The target was hydrogenase-1 operon protein HyaF from Candidatus Kryptonia.

Target sequence: MQPDLMNAVFLLSEIKHALVDLKNEGKKKVINLSNFPLSNDEARFIDEKLGRGNVKIIYEGTELTVWQETGISGVWWGEYRNSNGKVILRTIEITFYPELAMSQIEDIEEGIDKLDEILKDLKGV

Starting antibody Fv, numbered sequentially along each chain: VH: EVKLVESGGGLVKPGGSLKLSCTASGIDFSKERMSWVRQIPEKRLEWVASIFTTGRGFYPDSVKGRFTISRDNVRNILYLQMSSLRSEDTALYYCARGKRFDYWGQGTLVTVSS VL: DIVMTQAAFSNPVTLGTSASISCRSTKSLLGNGAYAYLYWYLQKPGQSPQLLIYQNLIRASGVPDRFSSSGSGTDFTLRISRVEAEDVGVYYCAQGLQRPYTFGGGTKLEIK

Predicted complex (target, then binder):
């Protein structure tokens, strides 16, 4: 193990532990990479070792957010940008599915109201 | 530039009524949830009402049945109709945008005093 | 109703050092996942509240990176590194997990 990769090895070990917890207990985890002291070489090493999977989720609101599943199932890159396009948060998310991409109950309640309006308009035609 | 401007505050006696307005610009108002939040000066903030883009309003028990939130999506105006006012309703009333309250107006003062 | 609790005053801090502001809820704000429905607002003297952080993690647009939030479940901490004079004001936490949405009582940041 190269001494200049110590933090990368620690991060990969943390990811493995989180995957075991996800498998055995359904316990999800978000790792904030802004709080992790990775060199550029370490970040590139992690990116290469995790690889890229087949699923990408894009939130195209006022702020752009991208989740990319890695080559390790259940491990996702998260990249959060502000309205100016600047990256403000990078995460590794250990989960079956990025939870912030899910519709919330309040959003679904509003969606039902919108559909009721559409249906009322069509019946009045 | 997002701008929210409240108006309609004033002095009113207990049991009275008052209608607040909030004029919005710089946003797609018809696609935004909107809320009213009140503050006793330099004290706790209290959520007062929220409204869906469809016009359905929601309230805490402290104001339910006395306050009605509404919106004019053509003129980009949010309203709060207050009735049966009590002294504890005295506060600075802000309108706020969205689920996150990411923009706030400067507030309009409502004073309920005998 | 979910009660949000904050101390009314922070420990006074020296400019350029770090400050921490605590917030506690009577119910876990995680909902069904790992993200908390926890928000931080700053009210500077004479101004309206402004959003600092949402979902306990994401800085709002225009908020400097010296602001961060941590914690999980019922205990949360706003951290301000390299405190500046413009950071003076009252900091409020709030929950967006369920109606009625509720705010903490606010913590006033004081500079030595």
């Amino acid at each position: 193990m190269q001494p200049d990769l110590m933090n990368a090895v620690f991060l990969l070990s943390e990811i493995k532990h989180a995957l075991v917890d996800l498998k055995n207990e359904g316990k999800k985890k978000v790792i904030n990479l802004s709080n992790f002291p990775l060199s550029n070489d370490e970040a590139r090493f992690i990116d290469e070792k995790l690889g890229r999977g087949n699923v990408k989720i894009i939130y195209e609101g006022t702020e752009l957010t991208v989740w990319q599943e890695t080559g390790i199932s259940g491990v996702w890159w998260g990249e959060y940008r502000n309205s100016n396009g600047k990256v403000i948060l990078r995460t590794i998310e250990i989960t079956f599915y990025p939870e912030l991409a899910m519709s919330q109950i309040e959003d679904i309640e509003e969606g039902i109201d919108k559909l009721d309006e559409i249906l009322k308009d069509l019946k009045g035609v | 530039e997002v701008k929210l401007v409240e108006s309609g505050g004033g002095l009113v006696k207990p049991g009275g009524s008052l209608k607040l307005s909030c004029t919005a610009s710089g946003i797609d108002f018809s696609k935004e949830r909107m809320s009213w939040v009140r503050q006793i000066p330099e004290k706790r903030l209290e959520w007062v009402a929220s409204i869906f883009t469809t016009g359905r309003g929601f309230y805490p028990d402290s104001v339910k049945g006395r306050f009605t939130i509404s919106r004019d999506n053509v003129r980009n105006i949010l309203y709060l109709q207050m009735s049966s006012l009590r002294s504890e309703d005295t506060a600075l009333y802000y309108c706020a945008r969205g689920k996150r309250f990411d923009y706030w107006g400067q507030g309009t003062l409502v004073t309920v005093s005998s | 109703d979910i009660v949000m609790t904050q101390a009314a005053f922070s420990n006074p801090v020296t400019l350029g050092t770090s400050a921490s502001i605590s917030c506690r809820s009577t119910k876990s704000l995680l909902g069904n996942g790992a993200y908390a429905y926890l928000y931080w607002y700053l009210q500077k003297p004479g101004q309206s509240p402004q959003l600092l952080i949402y979902q306990n993690l994401i800085r709002a647009s225009g908020v400097p990176d010296r602001f961060s939030s941590s914690g999980s479940g019922t205990d949360f901490t706003l951290r301000i590194s390299r405190v500046e004079a413009e950071d003076v004001g009252v900091y409020y936490c709030a929950q967006g997990l369920q109606r009625p949405y509720t705010f903490g009582g606010g913590t006033k940041l004081e500079i030595k």

All structures and binding effects here were computed, so experiments might tell a different story.

## Step 1

We began with L:Tyr35Phe + L:Arg59Asn (H: and L: mark the antibody's heavy and light chains; target residues have no prefix). The tyrosine had hydrogen-bonded to Tyr80 and Glu93, the arginine to Ile88's backbone.

Predicted affinity increased, and this became the running best. L:Phe35 kept the ring's packing against Val30, Glu93, Glu99 and Leu100, and its backbone bonded to Glu99. The hydroxyl seemed dispensable, though neither edit could be credited alone.

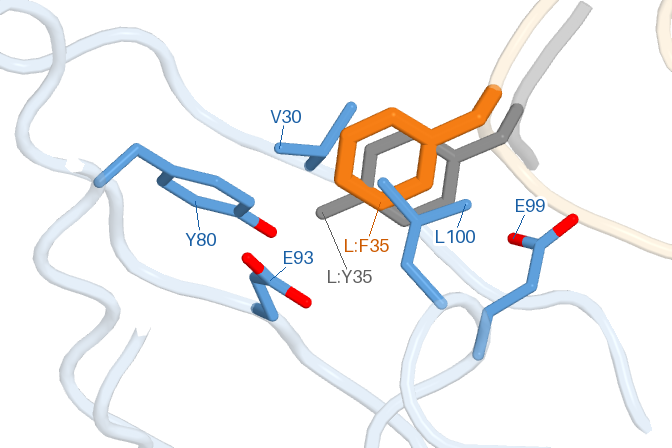
L:Tyr35Phe near Tyr80, Glu93 and Leu100, with the old side chain gray, the new orange and the target blue. Each close-up shows one of several predicted models, with close polar atoms joined by dashes; some don't hold up in repeat predictions, and the text doesn't count them.

## Step 2

Next came L:Gly33Tyr + L:Leu57Arg + L:Tyr101Leu. The glycine had grazed Lys28 and Glu99, the leucine had brushed Val30, Asn32 and Leu89, and the tyrosine had hydrogen-bonded to Glu106.

Predicted affinity decreased sharply. The antibody could not be placed reliably, so crowding at L:33 was only one possible cause.

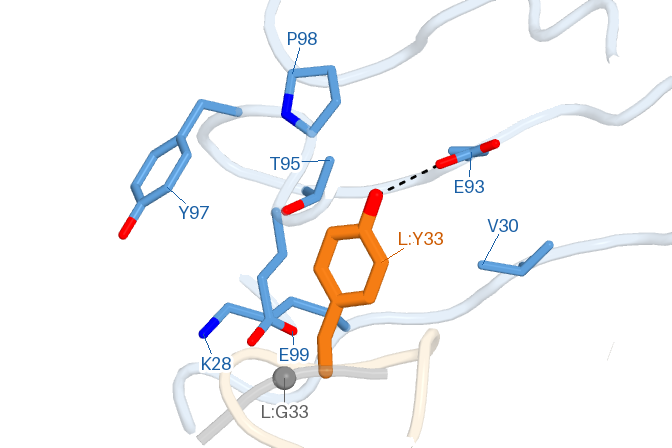
L:Gly33Tyr with Lys28, Val30 and Glu99.

## Step 3

H:Arg56Lys + L:Leu57Phe changed an arginine salt-bridged to Asp113 and that same loosely touching leucine.

The pair was predicted to be harmful. The phenylalanine rested against Val30, while the lysine met Asp113 without a salt bridge. Keeping the charge apparently did not replace arginine's reach.

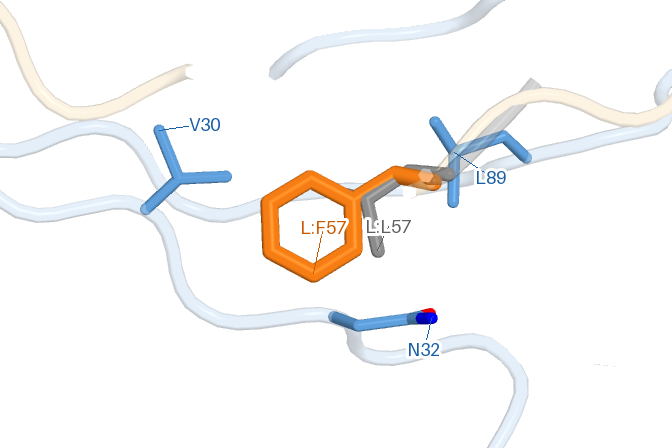
L:Leu57Phe beside Val30, Asn32 and Leu89.

## Step 4

H:Phe58Ile + L:Phe35Arg + L:Ser61Arg replaced a ring skimming Glu109, the ring against Val30 and Leu100, and a serine hydrogen-bonded to Ser83.

This variant was predicted to bind more weakly. The antibody shifted, with L:Arg35 bridging to Glu63. That gain perhaps could not offset losing the Ser83 bonds and H:Arg33's hold on Glu106.

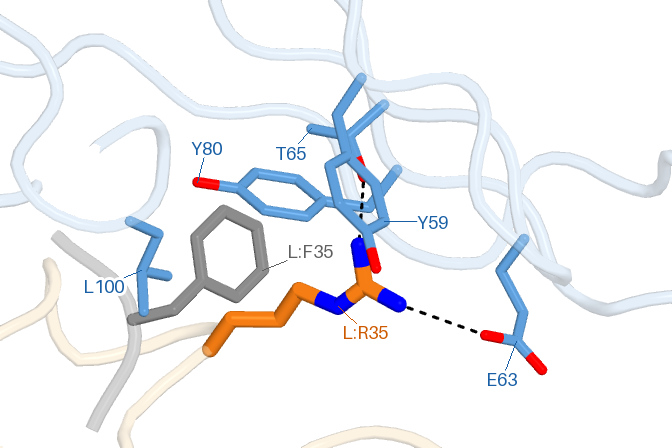
L:Phe35Arg near Tyr59, Glu63 and Thr65, with the old binder overlaid on the new pose.

## Step 5

In L:Gly33Gln + L:Phe35Asn + L:Tyr54His, the same ring changed alongside the glycine near Glu99 and a framework tyrosine grazing Glu63.

Predicted affinity decreased. The glutamine reached Glu99 and Met102, but the asparagine kept only Leu100, suggesting that a small polar group could not cover the ring's surface.

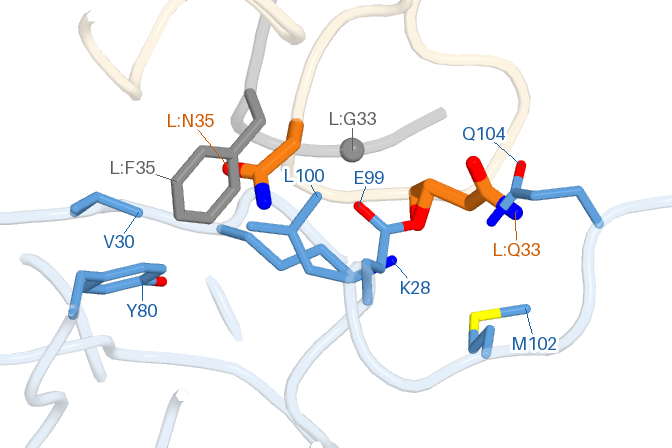
L:Phe35Asn + L:Gly33Gln near Glu99, Leu100 and Met102.

## Step 6

Then came H:Phe52Tyr + L:Ala34Tyr + L:Ile58Leu. The phenylalanine had lain against Glu109 and Glu110, the alanine against Lys28 and Lys29, and the isoleucine against Tyr80.

The design was predicted to bind more tightly and became the running best. H:Tyr52 hydrogen-bonded to Glu109 and Glu106's backbone. L:Tyr34 spread onto Val30, Glu93, Thr95 and Glu99, bonding to both glutamates, while L:Leu58 added Ile88 and Leu89. Each plausibly helped by extending an existing contact.

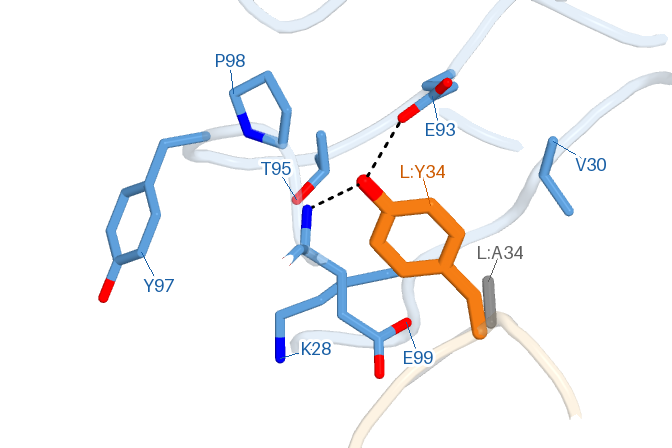
L:Ala34Tyr among Val30, Glu93, Thr95 and Glu99.

## Step 7

L:Phe35Leu + L:Leu58Arg altered the ring against Leu100 and the leucine covering Tyr80, Ile88 and Leu89.

The edits were predicted to be very harmful, and no dependable pose emerged. A charge facing that hydrophobic patch was a plausible culprit.

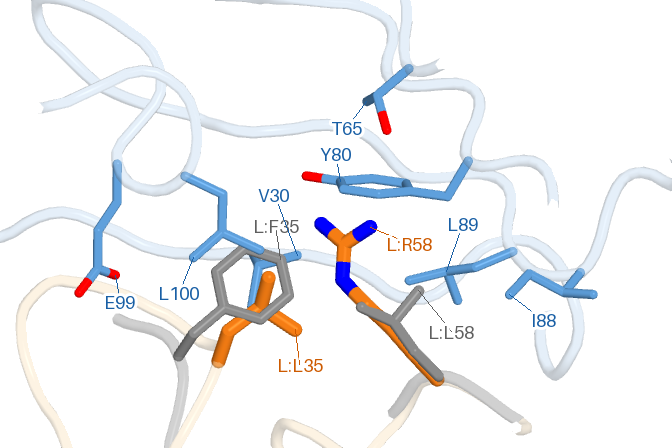
L:Leu58Arg + L:Phe35Leu near Tyr80, Ile88 and Leu100, with the variant overlaid on the earlier pose.

## Step 8

H:Lys99Arg + L:Gly31Gln changed a lysine salt-bridged to Asp107 and a glycine without lasting target contact.

Predicted affinity decreased. The arginine added Gln104 and Glu106, and the glutamine met Leu100. However, L:Tyr34 lost Lys28, Lys29 and its Glu93 bond, which may have outweighed those gains.

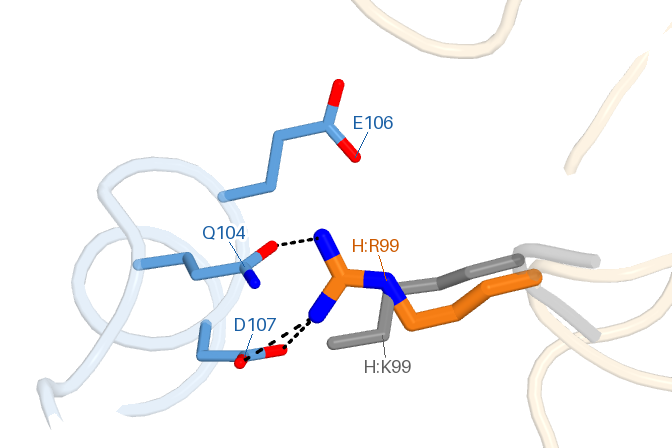
H:Lys99Arg beside Gln104, Glu106 and Asp107.

## Step 9

H:Lys99Arg + L:Gly31Gln + L:Leu57Met repeated that pair and also replaced a leucine now resting on Leu89.

Binding was again predicted to be weaker than for the running best. The arginine traded Asp107 for Glu106, and the methionine found no stable partner. L:Tyr34 suffered the same losses, hinting at a shared cause.

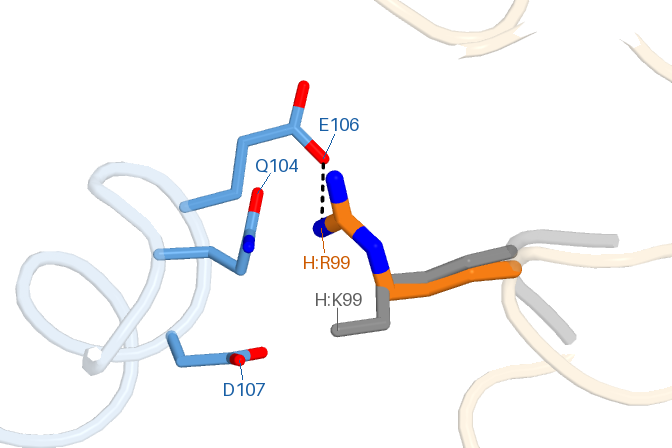
H:Lys99Arg with Gln104, Glu106 and Asp107.

## Step 10

H:Lys99Arg + L:Tyr37Arg + L:Gln98Glu changed Asp107's lysine partner, a tyrosine hydrogen-bonded to Gln104, and a glutamine with no regular partner.

Predicted affinity was essentially unchanged, so the running best stayed. Both arginines kept their predecessors' partners, and L:Arg37 added a bridge to Glu99. H:Tyr52 lost its bond to Glu106's backbone, so gains and losses possibly cancelled.

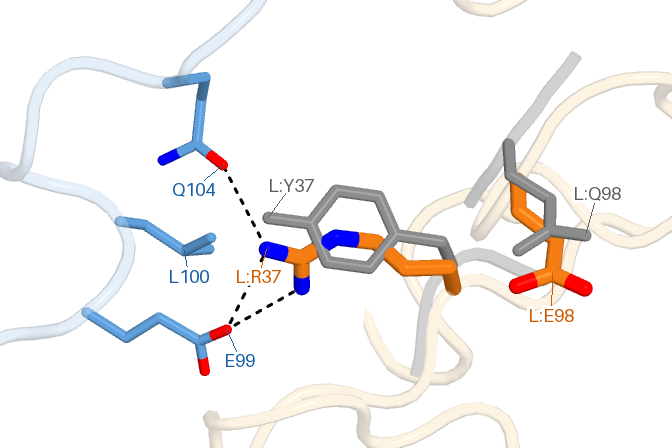
L:Tyr37Arg + L:Gln98Glu with Glu99, Leu100 and Gln104.

## Step 11

L:Phe35Tyr + L:Leu57Trp + L:Leu58Val reshaped side chains that together covered Val30, Tyr80, Ile88, Leu89 and Leu100.

Predicted affinity decreased steeply. In a shifted pose, the tryptophan occupied L:Leu58's former patch, the valine lost touch, and L:Tyr34 left Lys28 and Lys29. The bulky indole may have displaced its neighbours.

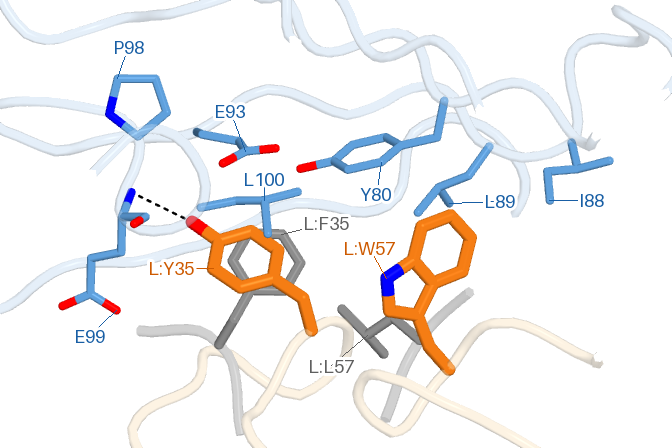
L:Phe35Tyr + L:Leu57Trp near Tyr80, Ile88, Leu89 and Leu100.

## Step 12

H:Thr54Ile + L:Gly33Ser replaced a threonine hydrogen-bonded to Asp113 and the glycine brushing Glu99.

This was predicted to be harmful. Isoleucine kept the packing against Asp113, Lys114 and Glu117 but lacked the bonding hydroxyl. Near the serine, L:Phe35 lost Glu93 and Glu99. Either loss could have mattered.

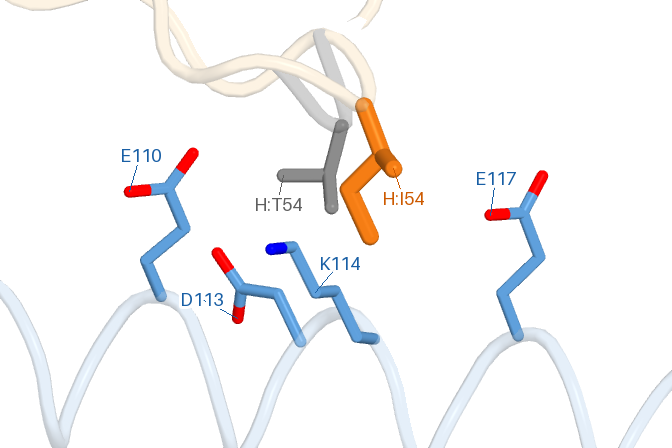
H:Thr54Ile beside Asp113, Lys114 and Glu117.

## Step 13

H:Tyr52Asp + H:Thr54Ile + L:Ser61Arg exchanged residues hydrogen-bonded to Glu109, Asp113 and Ser83, respectively.

The variant was predicted to bind far more weakly. Its placement was too uncertain to read contacts, although the acidic helix would probably repel an aspartate.

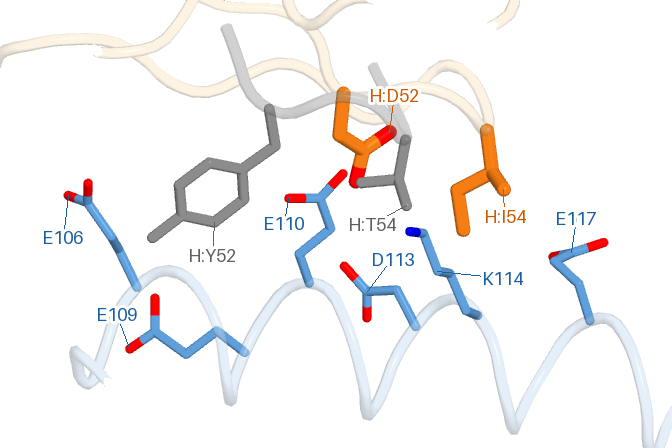
H:Thr54Ile + H:Tyr52Asp with Glu109, Glu110 and Asp113.

## Step 14

L:Phe35Ala + L:Arg99Gly + L:Tyr101Val shortened the ring against Leu100, an arginine bridging Glu106 and Glu109, and a tyrosine bonded to Glu106.

Predicted affinity decreased. The antibody moved, the alanine only skimmed Tyr80 and Leu100, and the valine disengaged. The glycine's backbone bonded to Glu106, probably a poor substitute for salt bridges.

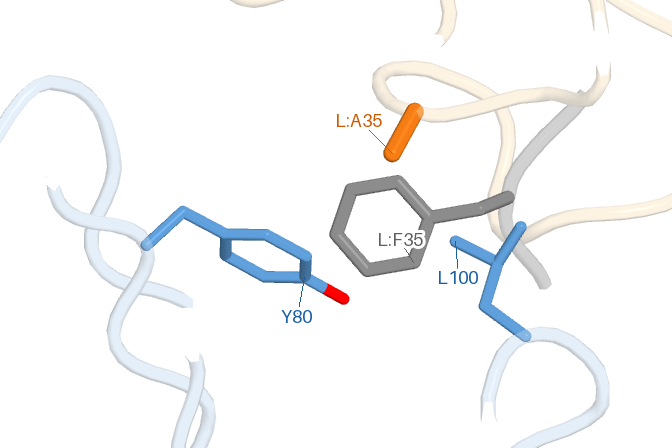
L:Phe35Ala near Tyr80 and Leu100, with the old binder overlaid on the new pose.

## Step 15

H:Tyr52Phe + H:Arg100Asp changed the tyrosine bonded to Glu106 and Glu109 and an arginine paired with Glu63.

A large decrease in predicted affinity followed. Those bonds vanished and the pose shifted. Since earlier designs had tolerated H:Phe52, reversing the charge opposite Glu63 seemed the likelier cause.

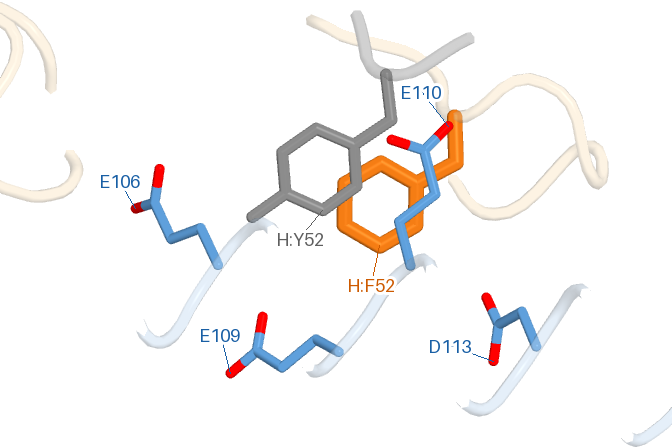
H:Tyr52Phe beside Glu106, Glu109 and Glu110.

## Step 16

L:Gly31Gln + L:Tyr37Arg + L:Leu57Met revisited the unengaged glycine, the tyrosine bonded to Gln104 and the leucine on Leu89.

The combination was predicted to be helpful and became the running best. L:Arg37 kept Gln104 and bridged to Glu99, L:Met57 lay across Val30, Asn32 and Leu89, and L:Gln31 merely grazed the target. Each edit had previously appeared alongside H:Lys99Arg without a gain, so their value apparently depended on their company.

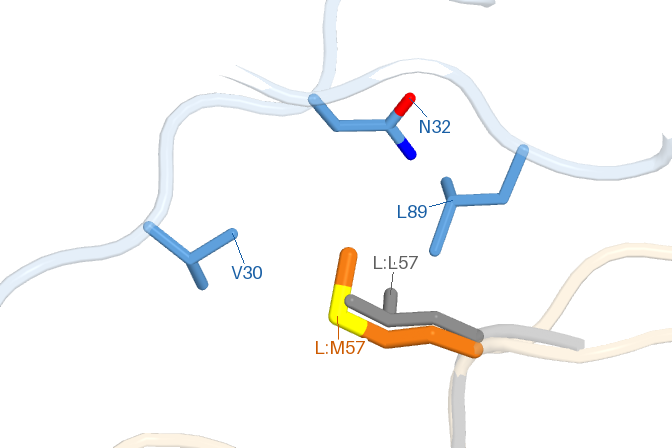
L:Leu57Met beside Val30, Asn32 and Leu89.

## Step 17

H:Arg100Lys + L:Phe35Asn + L:Ser61Leu changed Glu63's partner, the ring now against Tyr80, Leu89, Glu99 and Leu100, and the serine bonded to Ser83.

Much weaker binding was predicted. The lysine kept its bridge and the leucine met Asn82, but the asparagine retained only Leu100, and L:Arg37 lost its Glu99 bridge. Removing the ring probably loosened the surrounding contacts.

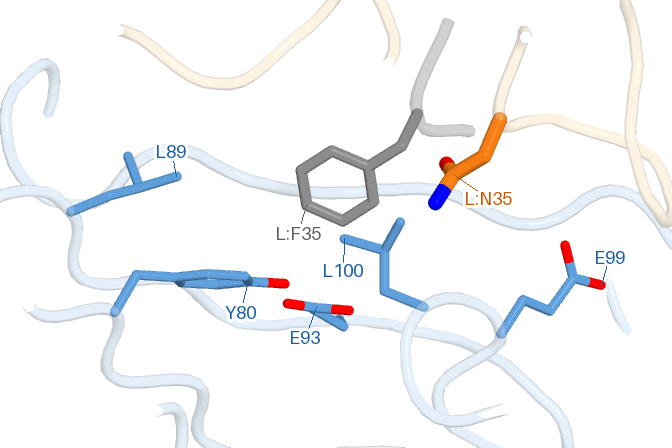
L:Phe35Asn among Tyr80, Leu89, Glu99 and Leu100.

## What the predictions favored

The overall best came from step 16 and was predicted to bind far more tightly than the start. It carried H:Phe52Tyr + L:Gly31Gln + L:Ala34Tyr + L:Tyr35Phe + L:Tyr37Arg + L:Leu57Met + L:Ile58Leu + L:Arg59Asn.

Final sequence: VH: EVKLVESGGGLVKPGGSLKLSCTASGIDFSKERMSWVRQIPEKRLEWVASIYTTGRGFYPDSVKGRFTISRDNVRNILYLQMSSLRSEDTALYYCARGKRFDYWGQGTLVTVSS VL: DIVMTQAAFSNPVTLGTSASISCRSTKSLLQNGYFARLYWYLQKPGQSPQLLIYQNMLNASGVPDRFSSSGSGTDFTLRISRVEAEDVGVYYCAQGLQRPYTFGGGTKLEIK

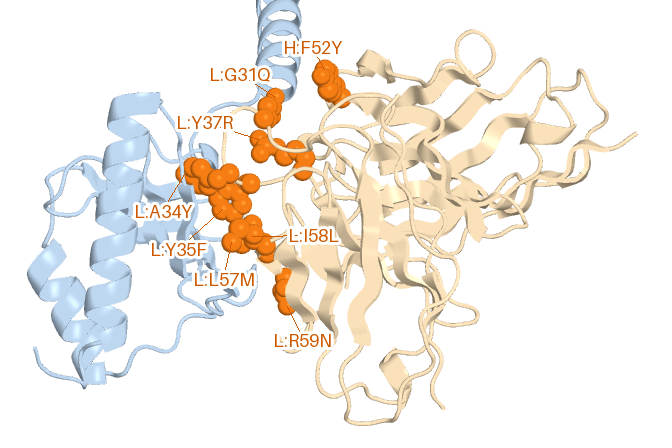
The final complex, with the target pale blue, the binder pale orange and changed side chains as orange spheres.

Along the acidic helix from Glu106 to Asp113, the predictions favored positive charges at H:Arg33, H:Arg56, H:Lys99 and L:Arg99, together with hydroxyls at H:Tyr52, H:Thr53, H:Thr54 and L:Tyr101. Elsewhere, H:Arg100 paired with Glu63, L:Arg37 with Glu99, and L:Ser61 with Ser83.

Across the target's strands and Leu100, they favored well-fitted packing: tyrosine at L:34, phenylalanine at L:35, and medium-sized hydrophobic side chains at L:57 and L:58.

They disfavored variants with acids facing acidic residues, small or charged replacements for L:Phe35, aromatic bulk at L:57, arginine on the hydrophobic patch, or substitutions at L:Gly33, L:Ser61 or H:Thr54. Because edits always came in groups, these remained inferences. The recurring lesson was to avoid gaining one contact at the expense of the network around it.